# Nanobody variants against an *Araneus ventricosus* endonuclease/exonuclease/phosphatase domain-containing protein

The starting design is a nanobody that sits across strands and loops of its target, an endonuclease/exonuclease/phosphatase domain-containing protein from *Araneus ventricosus*. All structures and binding effects here are computed predictions, not experimental measurements.

Target sequence: MLKIVFWNANGIKTKINEFRLFVNKYCPDAILLQETHLRPDRKIFLANYNSYYSYRANQHPQHPSGGTAILIRNNIPHNHIIPPNLRYVEACVVAINFKNQDPITLTSIYVPPTSDTSIFTFDIEVLLQISPNQILCGDYNAHHTSWGCNYDCPRGNSIKAFALQAGLEILAPSTPTKFGTNSANTTDFAIVKKFLYPYETHSISELSSNHNPIKLNFFLQYSIPKYPGKLKTNWKKFKDTLKNSEFINPHFVNTFQDLLF

Starting design: EVQLVESGGGLVQAGGSLRLSCAASGFTFSSSNMGWYRQAPGKQRVVVAVIISNGITFYPDSVKGRFTISRDNAKNTVYLQMNSLKPEDTAVYYCAKLYERLVSRPDHWGQGTQVTVSS

Here is the predicted structure of the unmutated complex.
Amino acid sequence: MLKIVFWNANGIKTKINEFRLFVNKYCPDAILLQETHLRPDRKIFLANYNSYYSYRANQHPQHPSGGTAILIRNNIPHNHIIPPNLRYVEACVVAINFKNQDPITLTSIYVPPTSDTSIFTFDIEVLLQISPNQILCGDYNAHHTSWGCNYDCPRGNSIKAFALQAGLEILAPSTPTKFGTNSANTTDFAIVKKFLYPYETHSISELSSNHNPIKLNFFLQYSIPKYPGKLKTNWKKFKDTLKNSEFINPHFVNTFQDLLF
Amino acid sequence: EVQLVESGGGLVQAGGSLRLSCAASGFTFSSSNMGWYRQAPGKQRVVVAVIISNGITFYPDSVKGRFTISRDNAKNTVYLQMNSLKPEDTAVYYCAKLYERLVSRPDHWGQGTQVTVSS
């Protein structure tokens, strides 16, 4: 079983002790964090986990803000992937390399609420090209009735339409994930590409944040190599996929950004 | 109407084998995801095997290597082969149709069939 927890921590520094207790209780294989509010080069120490970070650029000197992280068990063969420049979302990416399986890409994603309501999907397309098996977990800041919200917002409509067109699945818990003064909504969920395993997912009413941690367990059988095998970055395939996208509108081919969109 | 009818339960001695069958009707079986669950007296109903329409299977560690789920789309039937049975396998066994691939939220349940493993 692949055990994933993802959580918009809304700042992790003051919550480290409760976070460690939570991890000891649920024993996840991977933990995907959003809004860590960590300054560059600050890290979370957690026994038996490796950690990888994407820090927000240009943070205020006195108010650390944003950023994503992935913590993953040391005994799971994996490699960190730094995607090309993302413009609209924050993401941290790790590839898992189980024996005799295609790489499984885990992405901790945060879509800022100030993002444009549709253009952020270009960054999701970039992330989807990294490997054939994709699990994008995080805070999308998006409302839609098809995943249990009380209403549809423009960003939610964009995600719903994009997922349908790209053949993606939205895996959302059945209870709210984000809480305000008079509101409870589901804005934290996973998007998967070609990852067709049985699963369970639950919003867990624990930890100190306006977002609950989300448990996502995939019911698959995997074996961990006795000696860690070569970690394979599918970077060549990613680059080759970008080159093979030659039917991008010609007026977009003058810059690196134009090649992506 | 969705119907799931289990059969093949009964009394067996420890170390023995049973094969459960679940006849399904009222839905497109070949595109559906199916599971076997069990409920011991005073316990919650728990998953023991899952089969997805694409052939992916899952077993918890408690039954892995002893239980095998299979399907016959021509007969609209899902099976559970149970080998090396132990007294702790004593339960009511339920066939279920999953909601998509969600293990925790089956759409429909069968009536259940009793399996009793004597020492």

Numbering runs sequentially along each chain, without an antibody scheme. In the binder's CDR3, Arg101 forms a salt bridge with target Glu169, and both Arg101 and Val103 make backbone-to-backbone hydrogen bonds with target Tyr199. In CDR2, Val50 and Ile52 rest on target Pro198, Ile56 on target Tyr197, and Phe58 on target Phe219. Framework Lys64 lies against target Gln221. Each round mutates the incumbent, the best binder design so far.

## 1. Positions 52 and 105

Valine in place of Ile52, with leucine in place of Arg105, ranks far lower than the start. Ile52 rests on target Pro198, while Arg105 only grazes target Ser174. The variant cannot be placed reliably on the target, and neither mutation can be blamed individually.

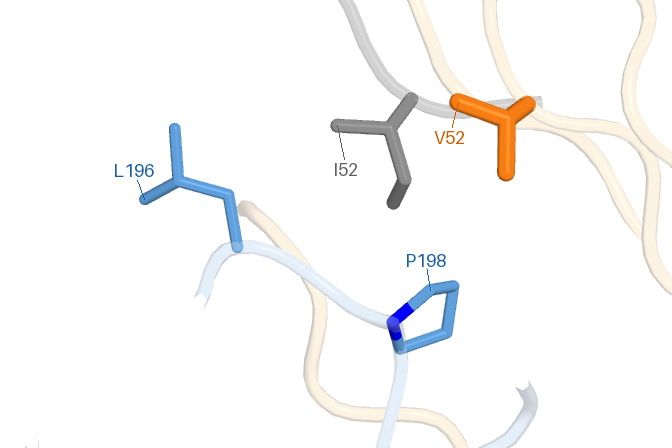
Valine (orange) in place of Ile52 (gray), with target Leu196 and Pro198 (blue). Throughout, dashed lines are the polar contacts of just the one model drawn; only those that persist from model to model count as bonds in the text.

## 2. Positions 58 and 104

Tyrosine in place of both Phe58 and Ser104 is predicted to impair binding greatly. Phe58 meets target Phe219, and Ser104 lightly brushes target Glu200 and His202. No dependable complex emerges, so the cause could be the hydroxyl added at 58, the bulk added at 104, or both.

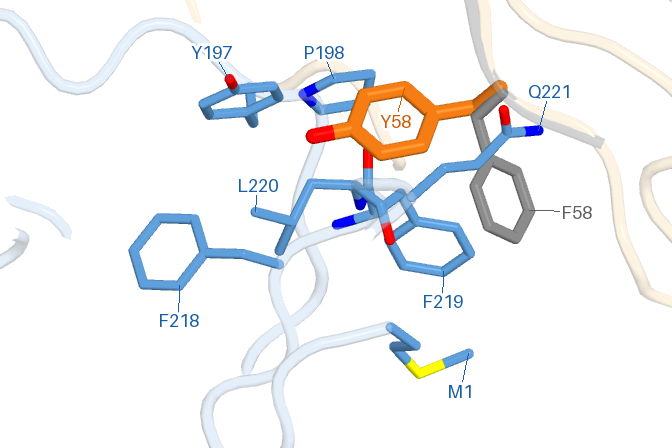
Tyrosine in place of Phe58, overlaid on the earlier pose near target Pro198 and Phe219.

## 3. Position 56

With lysine in place of Ile56, the design ranks far lower. Isoleucine lies against target Tyr197, whereas the variant's contacts are uncertain. A flexible, charged side chain probably covers this aromatic residue less well than a branched hydrocarbon.

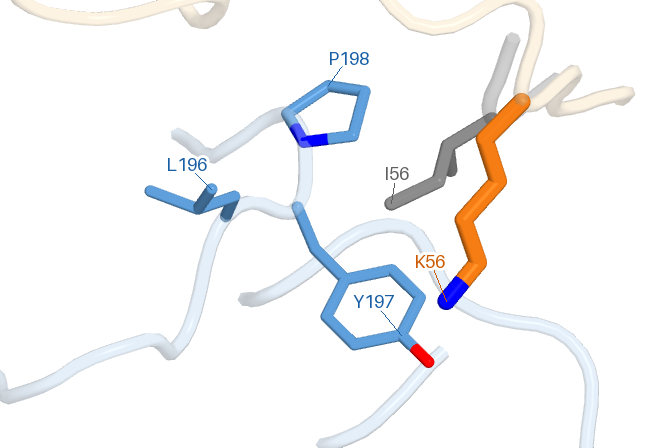
Lysine in place of Ile56, overlaid on the earlier pose near target Tyr197.

## 4. Position 103

Arginine in place of Val103 is predicted to impair binding. Valine fits against target Pro198 and Phe219 while its backbone pairs with target Tyr199. The variant has no trustworthy placement, but a long, charged group plausibly suits this nonpolar spot poorly.

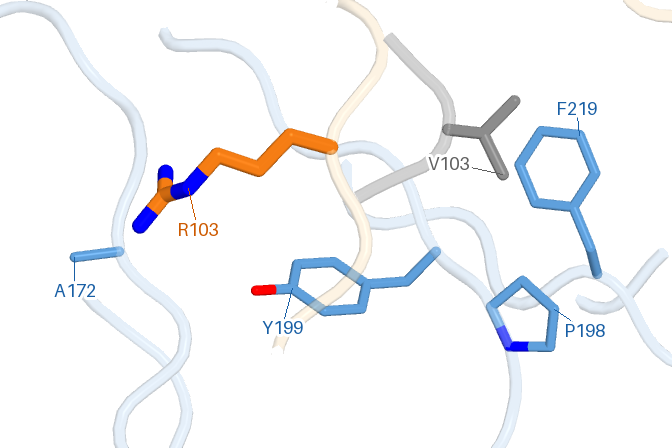
Arginine in place of Val103, overlaid on the earlier pose near target Pro198, Tyr199 and Phe219.

## 5. Positions 102 and 103

Tryptophan in place of both Leu102 and Val103 ranks much lower. The original residues both engage target Tyr199, through side chain and backbone respectively. Two large rings may crowd that close approach, although no reliable structure shows this and their effects are not separated.

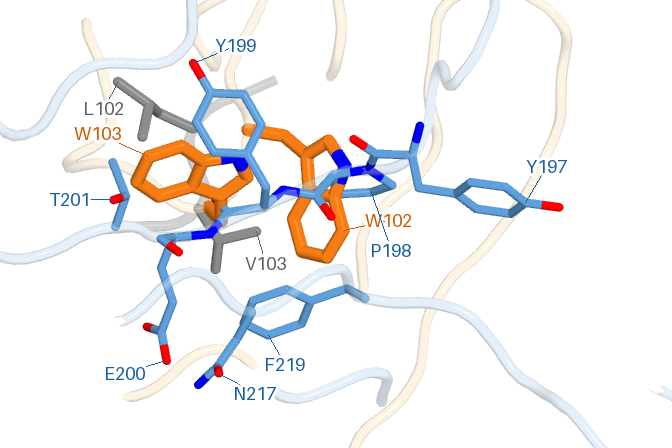
Tryptophans in place of Leu102 and Val103, overlaid on the earlier pose near target Tyr199 and Phe219.

## 6. Position 100

Arginine in place of Glu100 is predicted to improve binding greatly, and this variant becomes the incumbent. Glutamate holds a negative charge close to the equally negative target Glu169. Arginine instead lies along Glu169, forms a salt bridge with it and hydrogen-bonds to the backbone of target Ile170. Binder Tyr59 also gains a backbone hydrogen bond to target Gln221. Turning repulsion into attraction is the likely source of the gain.

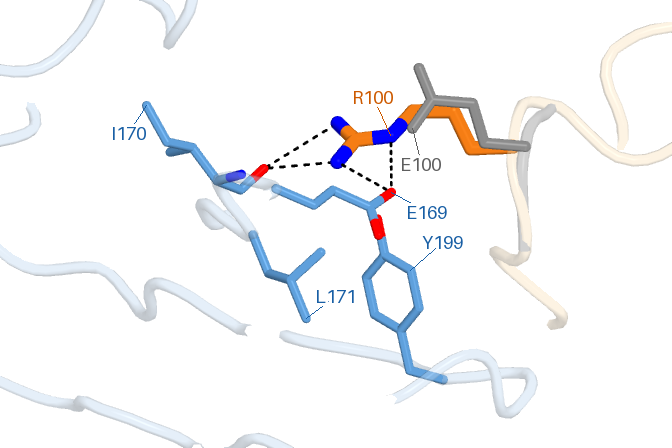
Arginine in place of Glu100, with target Glu169 and Ile170.

## 7. Positions 52 and 104

Tryptophan in place of Ile52, together with tyrosine in place of Ser104, ranks far lower than the new incumbent. Ile52 contacts target Pro198, and Ser104 just reaches target Glu200. The new contacts are unresolved. Tyr104 also appears in round 2, which casts suspicion on it without isolating its effect.

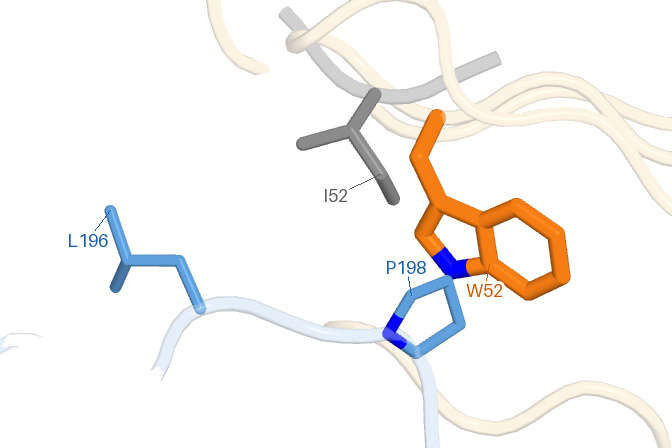
Tryptophan in place of Ile52, with target Leu196 and Pro198.

## 8. Position 103

Tyrosine in place of Val103 is predicted to impair binding severely. Valine's fit against target Pro198 and Phe219 gives way to an uncertain binding mode. Taken with the arginine result, this suggests limited room beside the backbone pairing.

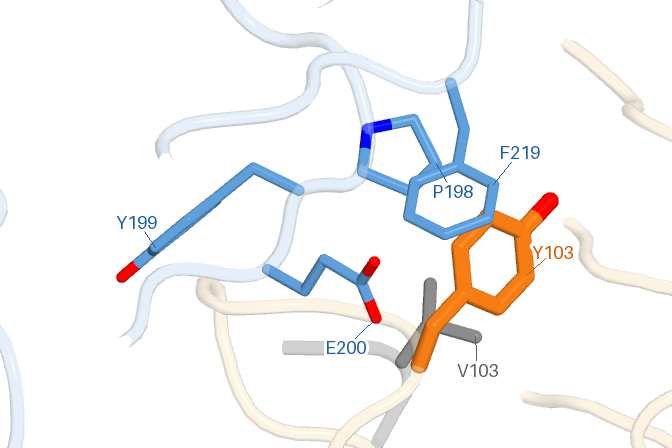
Tyrosine in place of Val103, overlaid on the earlier pose near target Pro198, Tyr199 and Phe219.

## 9. Position 100

With proline in place of Arg100, the design ranks far lower. Proline can reproduce neither the salt bridge to target Glu169 nor the hydrogen bond to target Ile170. It may also distort CDR3, though the modelled complex is too uncertain to tell.

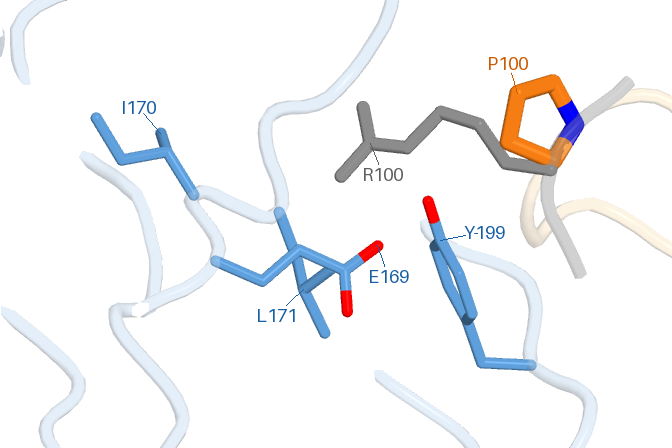
Proline in place of Arg100, overlaid on the earlier pose near target Glu169 and Ile170.

## 10. Position 100

Tryptophan in place of Arg100 is predicted to impair binding sharply. The charge partner of target Glu169 is removed, and no convincing arrangement results. Size alone apparently cannot substitute for arginine's positive tip.

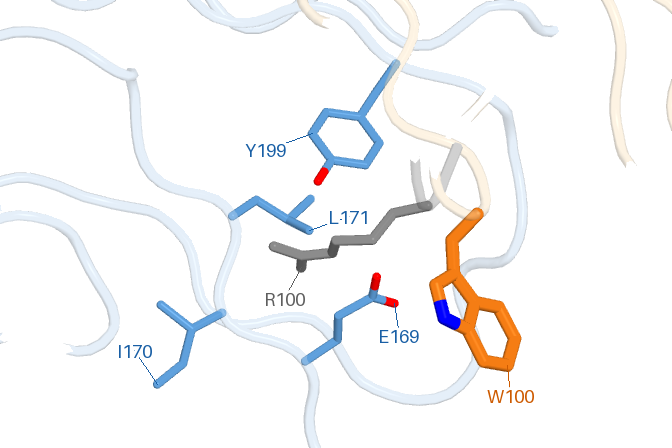
Tryptophan in place of Arg100, with target Glu169 and Ile170.

## 11. Positions 52 and 100

A variant with tyrosine in place of Ile52 and histidine in place of Arg100 ranks far lower. The mutations affect contacts with target Pro198 and Glu169 respectively, and leave the binder's position unclear. Histidine, shorter and mostly neutral, probably cannot sustain the salt bridge, but the tyrosine may contribute too.

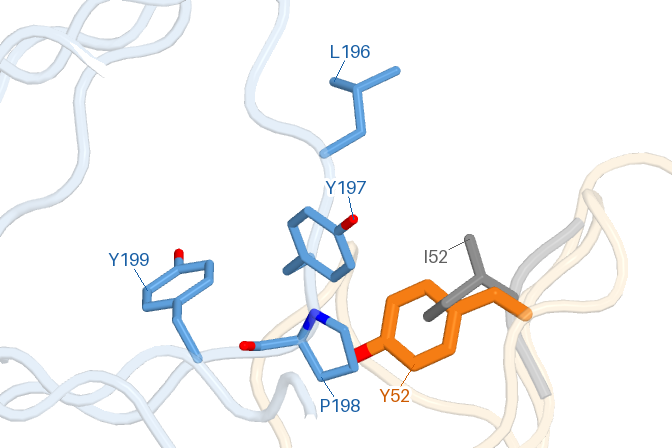
Tyrosine in place of Ile52, with target Leu196, Tyr197 and Pro198.

## 12. Position 102

Asparagine in place of Leu102 ranks higher and is carried forward with Arg100. Both side chains lie against target Tyr199, so the local contact does not explain the gain. Elsewhere, binder Ser104 acquires hydrogen bonds to target Glu200 and His202, while Tyr59 loses its bond to target Gln221 and Val103 its packing against target Pro198. A small shift of CDR3 may favor the new polar contacts.

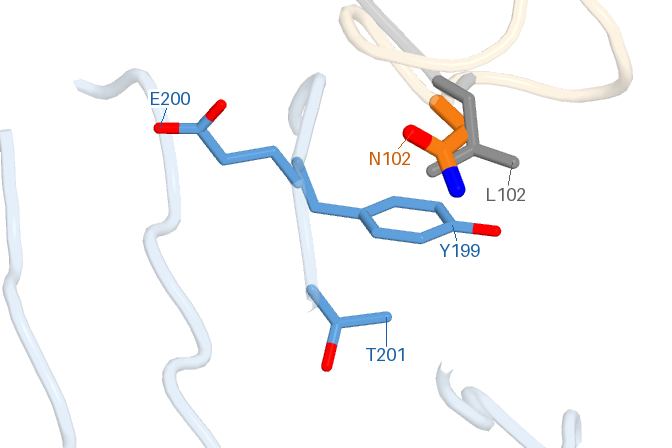
Asparagine in place of Leu102, with target Tyr199, Glu200 and Thr201.

## 13. Positions 58 and 104

Histidine in place of both Phe58 and Ser104 is predicted to impair binding. His58 keeps the contact with target Phe219 and adds Pro198. His104 presses against target Glu200 and His202 but hydrogen-bonds only to Glu200. Binder Asn54 gains a hydrogen bond to the backbone of target Leu196, and Ile56 replaces Val50 against target Pro198. The lost His202 bond or the more polar ring at 58 may outweigh these additions.

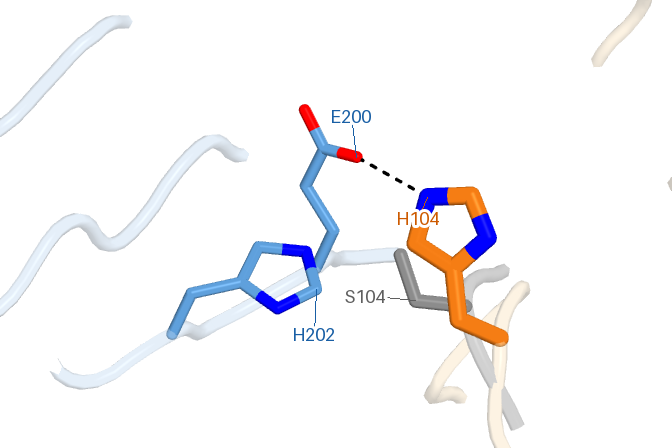
Histidine in place of Ser104, with target Glu200 and His202.

## 14. Positions 101 and 104

Isoleucine in place of Arg101, with leucine in place of Ser104, ranks much lower. Besides its salt bridge, Arg101 hydrogen-bonds to the backbone of target Phe195 and Tyr197 and stretches along target Leu196, Tyr197 and Tyr199. Hydrocarbon side chains cannot supply its polar contacts or those of Ser104. Either loss could explain why no credible complex is obtained.

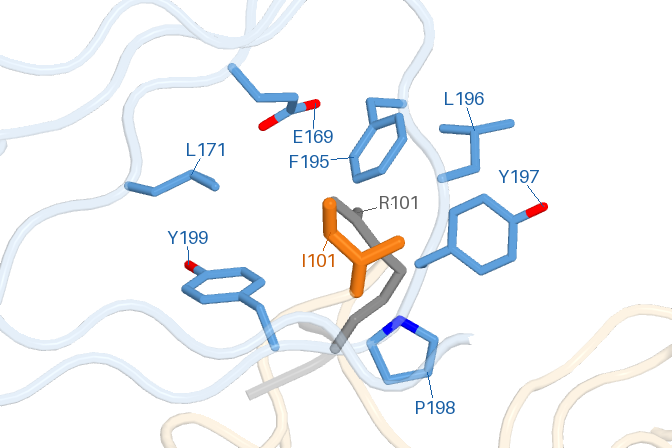
Isoleucine in place of Arg101, with target Glu169, Phe195, Tyr197 and Tyr199.

## 15. Positions 52 and 58

Valine in place of Ile52, combined with tryptophan in place of Phe58, is predicted to improve binding, and both mutations join the incumbent. Val52 retains the contact with target Pro198. Trp58 keeps target Phe219 and extends to target Met1 and Leu220, while binder Lys64 regains packing against target Gln221. The broader ring is a plausible cause, but neither mutation is tested alone. Val52 also appears in round 1, so that outcome may reflect Leu105 or the different background.

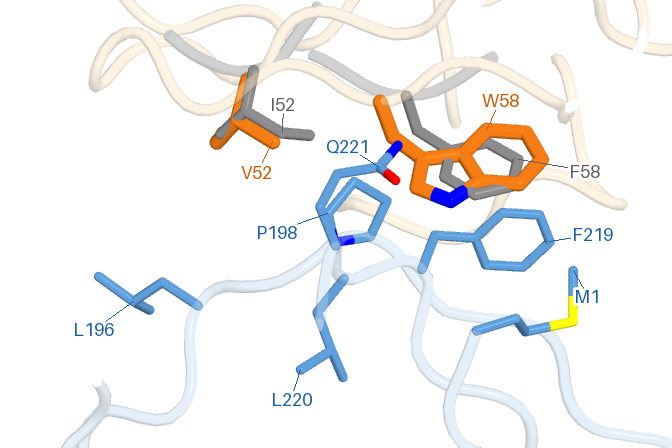
Tryptophan in place of Phe58 and valine in place of Ile52, with target Met1, Pro198, Phe219 and Leu220.

## 16. Positions 56 and 104

With threonine in place of both Ile56 and Ser104, the design ranks far lower. Thr56 still touches target Tyr197, though threonine offers less nonpolar surface. Thr104 rests against target Glu200 and His202 without serine's hydrogen bonds, perhaps because its methyl group misdirects the hydroxyl. Either mutation could be responsible.

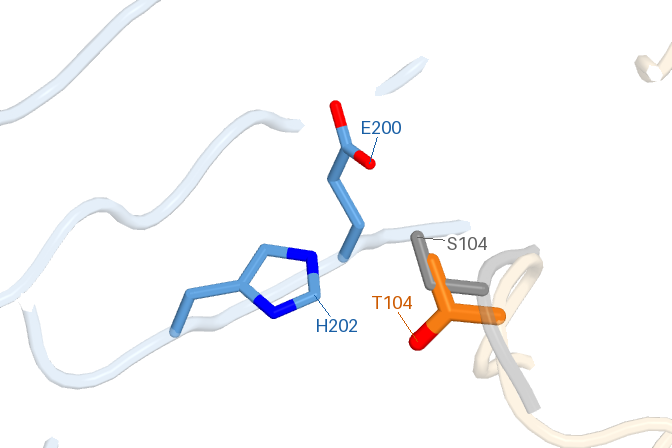
Threonine in place of Ser104, with target Glu200 and His202.

## The top-ranked design and what the target favors

The round 15 variant is best overall, carrying Val52, Trp58, Arg100 and Asn102. It ranks far higher than the start, and its interface is predicted with confidence.

Final design: EVQLVESGGGLVQAGGSLRLSCAASGFTFSSSNMGWYRQAPGKQRVVVAVIVSNGITWYPDSVKGRFTISRDNAKNTVYLQMNSLKPEDTAVYYCAKLYRRNVSRPDHWGQGTQVTVSS

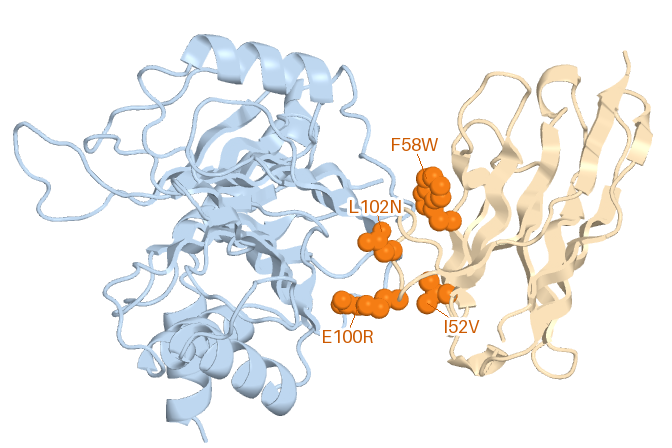
The final complex, with the target pale blue, the binder pale orange and side chains that differ from the start as orange spheres.

In CDR3, the predictions favor arginines at 100 and 101, which pair with target Glu169 and hydrogen-bond to the target backbone. They also favor backbone pairing of 101 and 103 with target Tyr199, asparagine over leucine at 102, a compact valine at 103, and a serine at 104 that bonds to target Glu200 and His202.

In CDR2, they favor modest aliphatic side chains at 50, 52 and 56 against target Pro198 and Tyr197. A broad aromatic ring at 58, tested only alongside Val52, covers target Met1, Phe219 and Leu220.

The predictions argue against glutamate, proline or tryptophan at 100, lysine at 56, and long or bulky residues at 103. Replacing Arg101 or Ser104, or putting an aromatic ring at 52, also ranks lower every time, although that evidence comes only from paired mutations.